The site on this DNA-binding protein asks an antibody to solve two chemical problems at once. It exposes nonpolar side chains, including methionine, tryptophan and leucine, right beside lysine and arginine, so a binder has to cover greasy surface without burying charges unpaired. All structures here are computed, and every verdict on binding is a prediction from the modelled interface, with nothing measured.

Target sequence: MKHDNDNGPRLLGRREAAAYCGIAESTFSMWVATMKMPRPIAGTRKWDKRAIDSRLDELSGLGTNDNEDPYEKWMRENAGSA

Starting antibody Fv: VH: EVQLVQSGAEVKKPGESLKISCKGSGYTFTSYSIGWVRQMPGKGLEWMGIIDPDDSETRYSPSFQGQVTISADKSITTAYLQWSSLKASDTAMYYCARGAGIKGKLELYWGQGTLVTVSS VL: DIVMTQTPLSSPVTLGQPASISCRSSQSVNFLGYYDDLSWLQQRPGQPPRLLIYKASNRASGVPDRFSGSGAGTDFTLKISRVEAEDVGVYYCMQTGQLPFTFGGGTKVEIK

Modelled complex:
């Protein structure tokens, strides 16, 4: 029984956030620097796990319309007019 | 409208210092990374490095690590590229570019370029 | 560093005819299985670069539909279905999958 909790801490340090994503710490840091992953909470070195999940949901198409690219949102809303 | 306006062309001698600027407008400056790209005369594009202007976290290409300094002053929405001691081989066009934002969307916008000429 | 190899170096083409530009990366530029972090840039003579294609196949705003990108993993292609006079310039592929970001060597498109 090693990584069976889905209820782990909400605020993750860099190592824990990388492990949560299943990647090396240096890779996670690179993704933060290139804005592929969210920034840490201001004034801390902690990442909100929900913010990481939201980014991943957007990538996989699990996100809602509220996180949609504005152009994609416009296209969807106007395509229904036909 | 998103604009990146770079400082004017420079003519310098070897050994002199230089700091060129890239002023962003028309967007929230701290929400996007700023990168610097070199283009030597008649050559292709080379990525130099990137800065998150919110906390000044920077990453350099290995080819440019220790050769230049990238910085930003978010209070005046400006990024900088600087040399402590120019060489003739620094003669090139330098572009700033706005990279990905905090929402992860790539919206790559380019400055007009700054020509730097280093000669005796 | 990911090496981007671009061919051809030069592509002289007759107006109205297609052009095809290849870009090969030394490593996958795929992000978590979701998309390929590969962009195509156009640099017209005397101008800064301009984004044409991002995530391998998505046209940037204002880019005509005669430009299309395709490919995955390590092999990518930019196609111009009918070359126009305004398409003259140098085209670069760029990977943003990992630091340092790297560019292909460029392909010069010319009207002959």
């Amino acid at each position: 029984m090693k990584h069976d909790n889905d209820n782990g801490p909400r605020l993750l340090g860099r190592r824990e956030a990388a492990a949560y994503c299943g990647i090396a710490e240096s890779t996670f840091s690179m993704w933060v620097a290139t804005m592929k992953m969210p920034r840490p909470i201001a004034g801390t070195r902690k990442w909100d796990k929900r913010a990481i999940d939201s980014r991943l949901d957007e990538l996989s198409g699990l996100g809602t319309n509220d996180n949609e690219d504005p152009y994609e949102k416009w296209m969807r809303e106007n395509a229904g007019s036909a | 409208e998103v604009q990146l306006v770079q400082s004017g062309a420079e003519v310098k001698k070897p050994g002199e210092s230089l700091k060129i600027s890239c002023k962003g407008s028309g967007y929230t400056f701290t929400s996007y990374s700023i990168g610097w790209v070199r283009q030597m005369p008649g050559k292709g594009l080379e990525w130099m490095g990137i800065i998150d202007p919110d906390d000044s976290e920077t990453r350099y290409s290995p080819s440019f690590q220790g050769q230049v300094t990238i910085s930003a002053d978010k209070s005046i929405t400006t990024a900088y590229l600087q040399w402590s001691s120019l060489k003739a081989s620094d003669t090139a066009m330098y572009y700033c570019a706005r990279g990905a934002g905090i929402k992860g969307k790539l919206e790559l916008y380019w400055g007009q370029g700054t020509l730097v000429t280093v000669s005796s | 560093d990911i090496v981007m190899t671009q061919t051809p170096l030069s592509s002289p083409v007759t107006l109205g005819q297609p052009a095809s530009i290849s870009c090969r990366s030394s490593q996958s530029v795929n992000f978590l299985g979701y998309y390929d972090d590969l962009s195509w840039l156009q640099q017209r003579p005397g101008q800064p670069p301009r984004l044409l294609i991002y995530k391998a196949s998505n046209r940037a705003s204002g880019v005509p539909d005669r430009f299309s990108g395709s490919g995955a993993g390590t092999d990518f292609t930019l196609k111009i279905s009918r070359v126009e006079a305004e398409d003259v310039g140098v085209y670069y592929c760029m990977q943003t999958g990992q630091l340092p970001f790297t560019f292909g060597g460029g392909t010069k498109v010319e009207i002959k």

Heavy- and light-chain residues carry the prefixes H: and L:, target residues carry none, and numbering is sequential along each chain. At the start, the light chain rests against M30, W31, T34 and L59 and pairs L:D37 with K36, while H:D52 and H:D54 form salt bridges with R39. Each round mutates the reference, meaning the best design so far.

In round 1, H:A100E is likely a wash. The alanine in CDR-H3 sits against M35, whereas the glutamate only grazes it. H:D54 loses its salt bridge to R39, and a new backbone hydrogen bond from L:G97 to K36 may offset that. The starting design stays the reference.

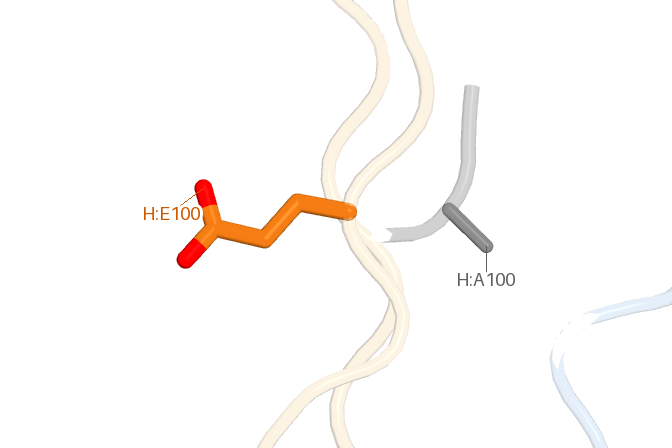
H:A100E, with the old side chain gray and the new one orange; target residues, blue in close-ups, are too distant to be drawn here. Dashes in these pictures mark polar contacts in a single prediction; the description keeps to bonds found in a majority of the models.

Per the model, H:T30I/S33N in round 2 probably enhances recognition of the target. In CDR-H1, H:I30 keeps the backbone hydrogen bond to R39 and adds packing against A42, while H:N33 hydrogen-bonds to R39 where the serine merely brushed M35. The antibody shifts, H:D54 trading R39 for the backbone of G43 and H:D52 reaching R45. Either mutation could be responsible, and both enter the reference.

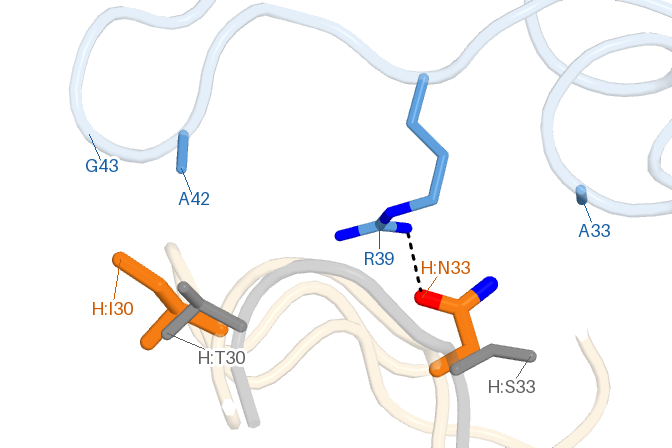
H:T30I/S33N with target A33, R39, A42 and G43, the old binder laid onto the new pose.

Were the binder to take on L:G97E, as in round 3, the expected result would be little change in binding. This CDR-L3 position keeps its backbone hydrogen bond to K36 and adds a salt bridge to it. However, H:D52 and H:D55 lose theirs to R45, so the changes may cancel. The glycine stays.

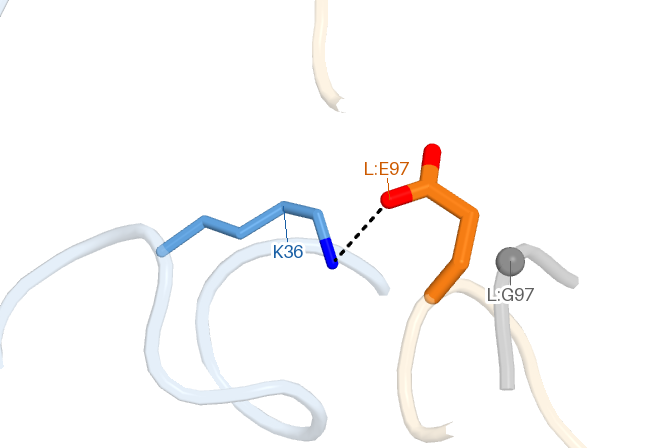
L:G97E beside target K36.

Upon L:F31L in round 4, the complex is predicted to form far less readily. The CDR-L1 phenylalanine lies against W31 and K36, but the leucine variant cannot be placed reliably, so its contacts are unknown. Since leucine is also nonpolar, the ring's size and flat face probably matter.

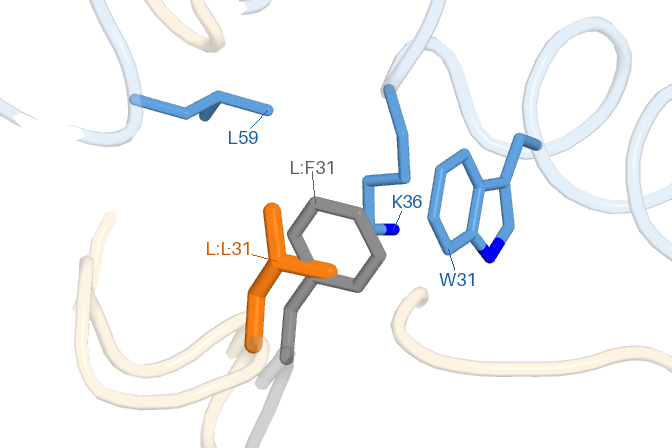
L:F31L with target W31, K36 and L59.

The H:D52N/D55T variant of round 5 is computed to associate about as readily as the reference. In CDR-H2, H:D52 gives up salt bridges to R39 and R45 for an asparagine hydrogen bond to R39. H:T55 still leans on R45, with a backbone hydrogen bond replacing the salt bridge. H:I102 gains packing on M35, M37 and P38, while H:I30 leaves A42. Neutral polar partners seem adequate here, but the pair is not kept.

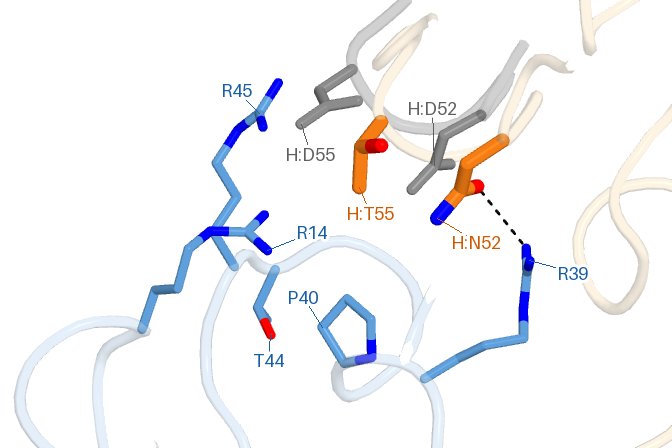
H:D52N/D55T with target R14, R39, P40, T44 and R45.

If H:G101H/L:F31D is introduced, as in round 6, the predicted verdict is impaired binding. The histidine in CDR-H3 settles against M35, which the glycine hardly reached. L:D31 forms a salt bridge with K36 but lacks the ring's contact with W31. That loss is the likelier culprit, though this round alone cannot separate the mutations.

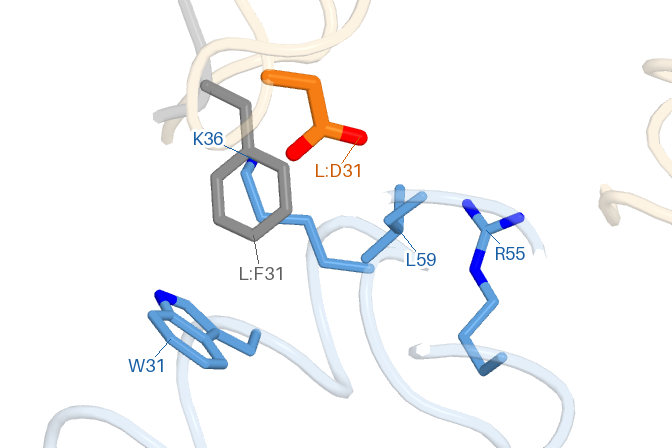
The L:F31D half of the pair, with target W31, K36, R55 and L59.

L:F31D alone, in round 7, is likely a severe setback. With the ring gone from W31 and K36, no dependable bound arrangement emerges. A nearby lysine is apparently not enough to make aspartate suit this spot, and the milder result of round 6 suggests that H:G101H cushions the damage.

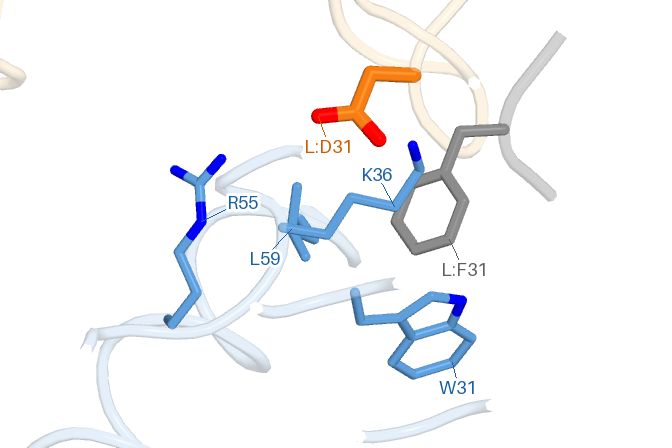
L:F31D with target W31, K36, R55 and L59.

According to the model, L:F31D/Y34I in round 8 probably impairs recognition badly. It removes both the phenylalanine and the CDR-L1 tyrosine that lies on L59, and again the placement is too uncertain to read. Because L:F31D is so damaging by itself, we learn only that the isoleucine does not rescue it.

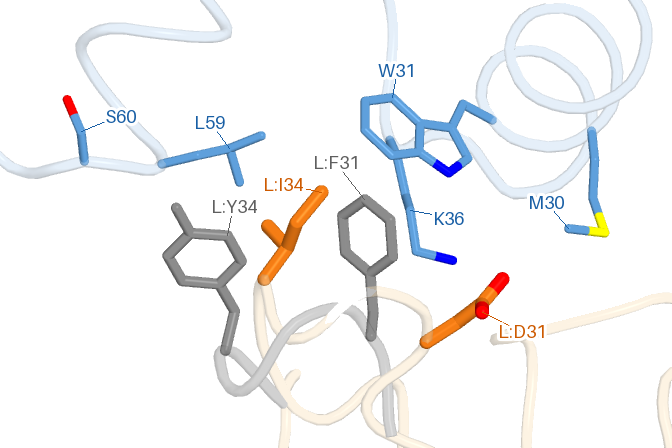
L:F31D/Y34I with target M30, W31, K36, L59 and S60.

Were the binder to adopt H:S31E/L:F101W, the pair in round 9, predicted binding would stay about the same. H:S31 has a backbone hydrogen bond to R39, which the glutamate only skims, and the tryptophan in CDR-L3 covers T34 as the phenylalanine did. The antibody moves, taking H:N33 from R39 to M35 and the backbone of A33. The round 2 design remains the reference.

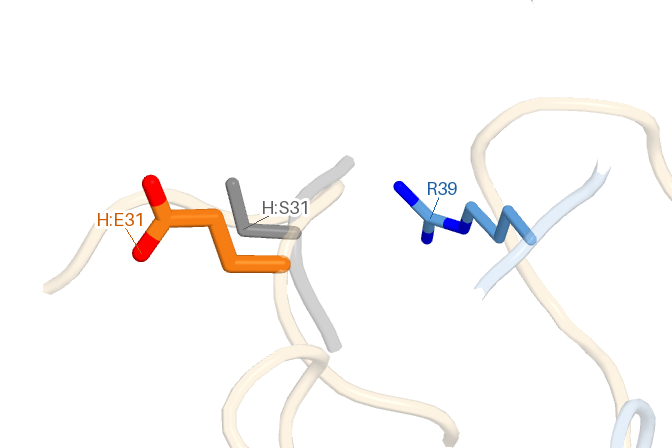
The H:S31E half of the pair, with target R39 and the old binder laid onto the new pose.

With H:N33E/I50W in round 10, the modelled complex forms less readily. Locally both look attractive: H:E33 turns a hydrogen bond with R39 into a salt bridge, and H:W50 in CDR-H2 spreads over S29, M30 and A33, where isoleucine scarcely met A33. But the antibody repositions, and despite new salt bridges to R14, H:I30 and H:D52 lose their bonds to R39. Disturbing that network may cost more than the new contacts repay.

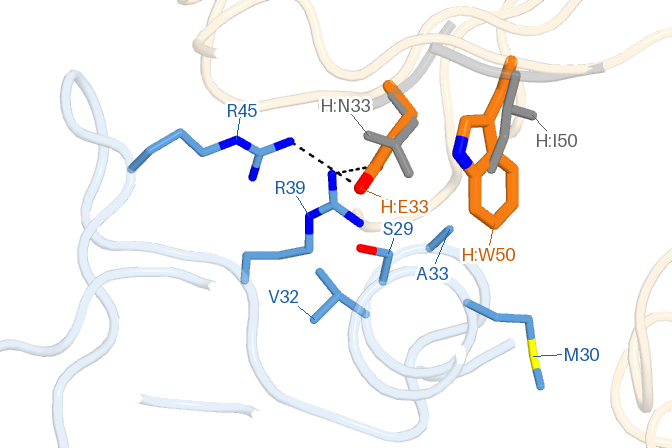
H:N33E/I50W with target S29, M30, V32, A33, R39 and R45, the old binder laid onto the new pose.

The H:S31E variant of round 11 is expected to associate more readily than the reference. The contacts do not explain this well: the serine's backbone bond to R39 goes, the glutamate only grazes M35 and R39, and H:N33 moves as in round 9. Longer-range attraction to a basic surface is one possibility. The comparison also suggests that L:F101W cancels the benefit in round 9. H:S31E joins the reference.

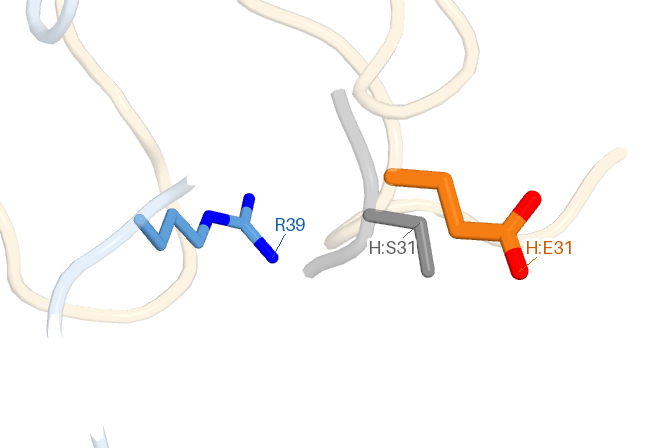
H:S31E with target R39, the old binder laid onto the new pose.

If L:L99D is introduced, in round 12, the computed verdict is a large loss of binding. The CDR-L3 leucine nestles against M30 and T34, while the aspartate makes only glancing contact and the antibody shifts. Presumably a carboxylate is costly to strip of water against this helix and returns little packing.

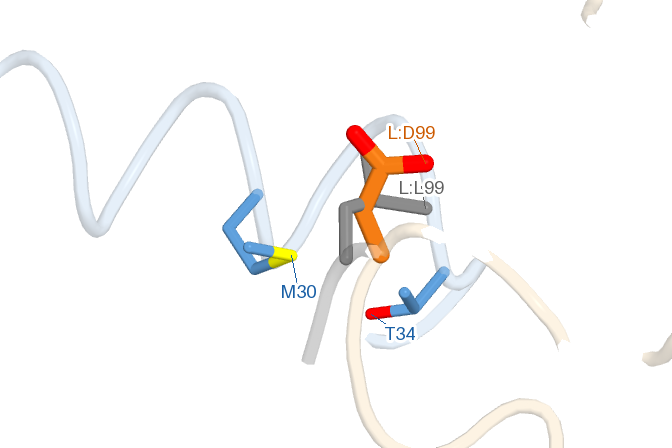
L:L99D with target M30 and T34.

In round 13, H:D52W/G101I is likely a setback. The tryptophan lies against A33 and R39 but cannot replace the aspartate's salt bridge, while the isoleucine meets M35 more fully than glycine does. In the altered pose, H:I30 also loses its backbone bond to R39. The added packing seems not to make up for the lost polar contacts.

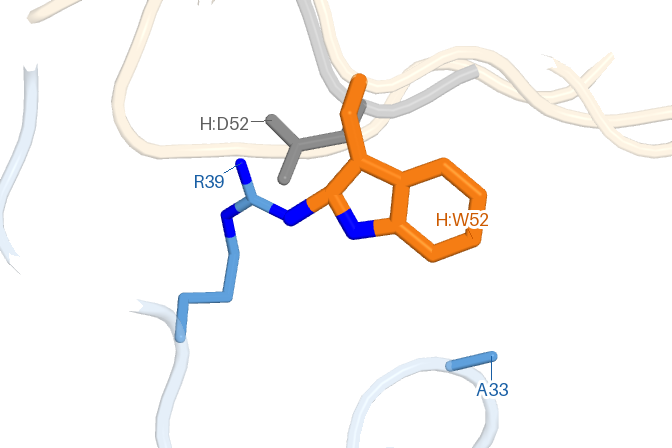
The H:D52W half of the pair, with target A33 and R39 and the old binder laid onto the new pose.

Per the model, H:D52W alone in round 14 probably impairs recognition too. The salt bridge to R39 again becomes simple packing, and as the antibody moves, H:I102 comes off R39 and H:R59 off A33. Since asparagine is tolerated here in round 5, the trouble is more plausibly bulk and lost hydrogen bonding than lost charge alone.

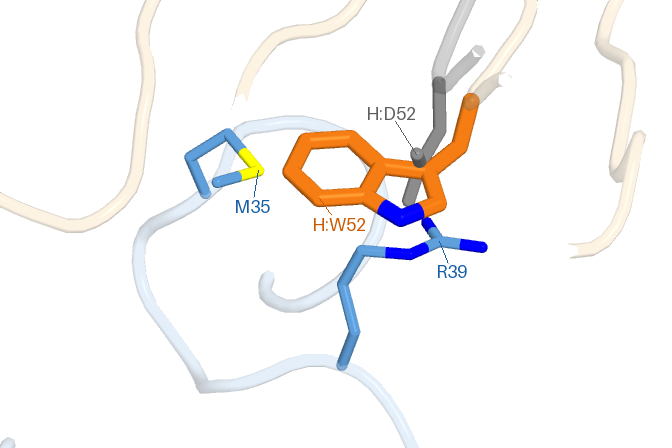
H:D52W with target M35 and R39.

Were the binder to take on H:G101M, as in round 15, the predicted result would be improved binding. The methionine only brushes M35, as the glycine did, and lightly reaches R55, so direct packing hardly accounts for it. The benefit may come from a shift that returns H:I30 to A42 and restores hydrogen bonds to R39 from H:N33 and the H:E31 backbone. The mutation is kept.

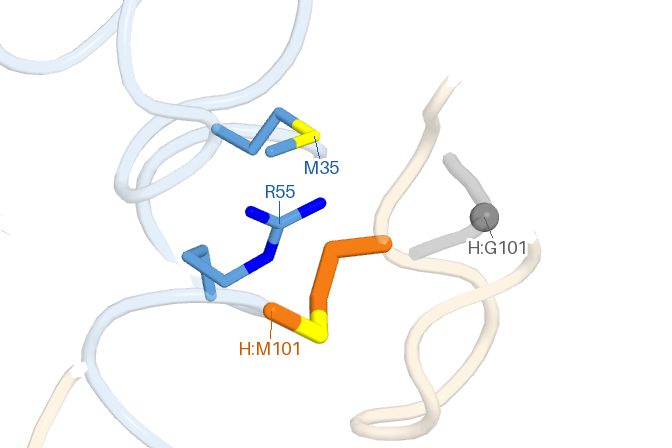
H:G101M with target M35 and R55.

The best design overall is therefore H:T30I/S31E/S33N/G101M. It is predicted to bind far better than the start, with moderate confidence in its modelled interface.

Final sequence: VH: EVQLVQSGAEVKKPGESLKISCKGSGYTFIEYNIGWVRQMPGKGLEWMGIIDPDDSETRYSPSFQGQVTISADKSITTAYLQWSSLKASDTAMYYCARGAMIKGKLELYWGQGTLVTVSS VL: DIVMTQTPLSSPVTLGQPASISCRSSQSVNFLGYYDDLSWLQQRPGQPPRLLIYKASNRASGVPDRFSGSGAGTDFTLKISRVEAEDVGVYYCMQTGQLPFTFGGGTKVEIK

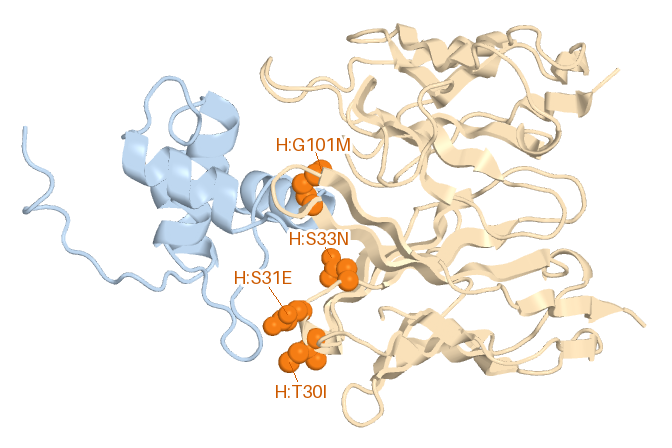
The whole final complex, with the target pale blue, the binder pale orange and the side chains of H:T30I/S31E/S33N/G101M as orange spheres.

For this target, the predictions favor a light chain that covers the nonpolar helical surface, above all with an aromatic ring at L:F31 against W31 and K36 and a hydrophobic side chain at L:L99 against M30 and T34. Around these, L:Y34 and L:Y35 rest on L59, while L:D37 and the CDR-L3 backbone satisfy K36.

On the heavy chain, they favor compact polar partners for R39 at H:N33 and H:D52, backed by CDR-H1 backbone hydrogen bonds, with nonpolar H:I30 beside A42, acidic H:E31 near R39 and methionine at H:101 near M35. They argue against leucine or aspartate at L:31, aspartate at L:99, tryptophan at H:52 and the H:N33E/I50W pair. An added salt bridge or a larger side chain is not expected to help when it costs the packing on W31 or the polar network around R39.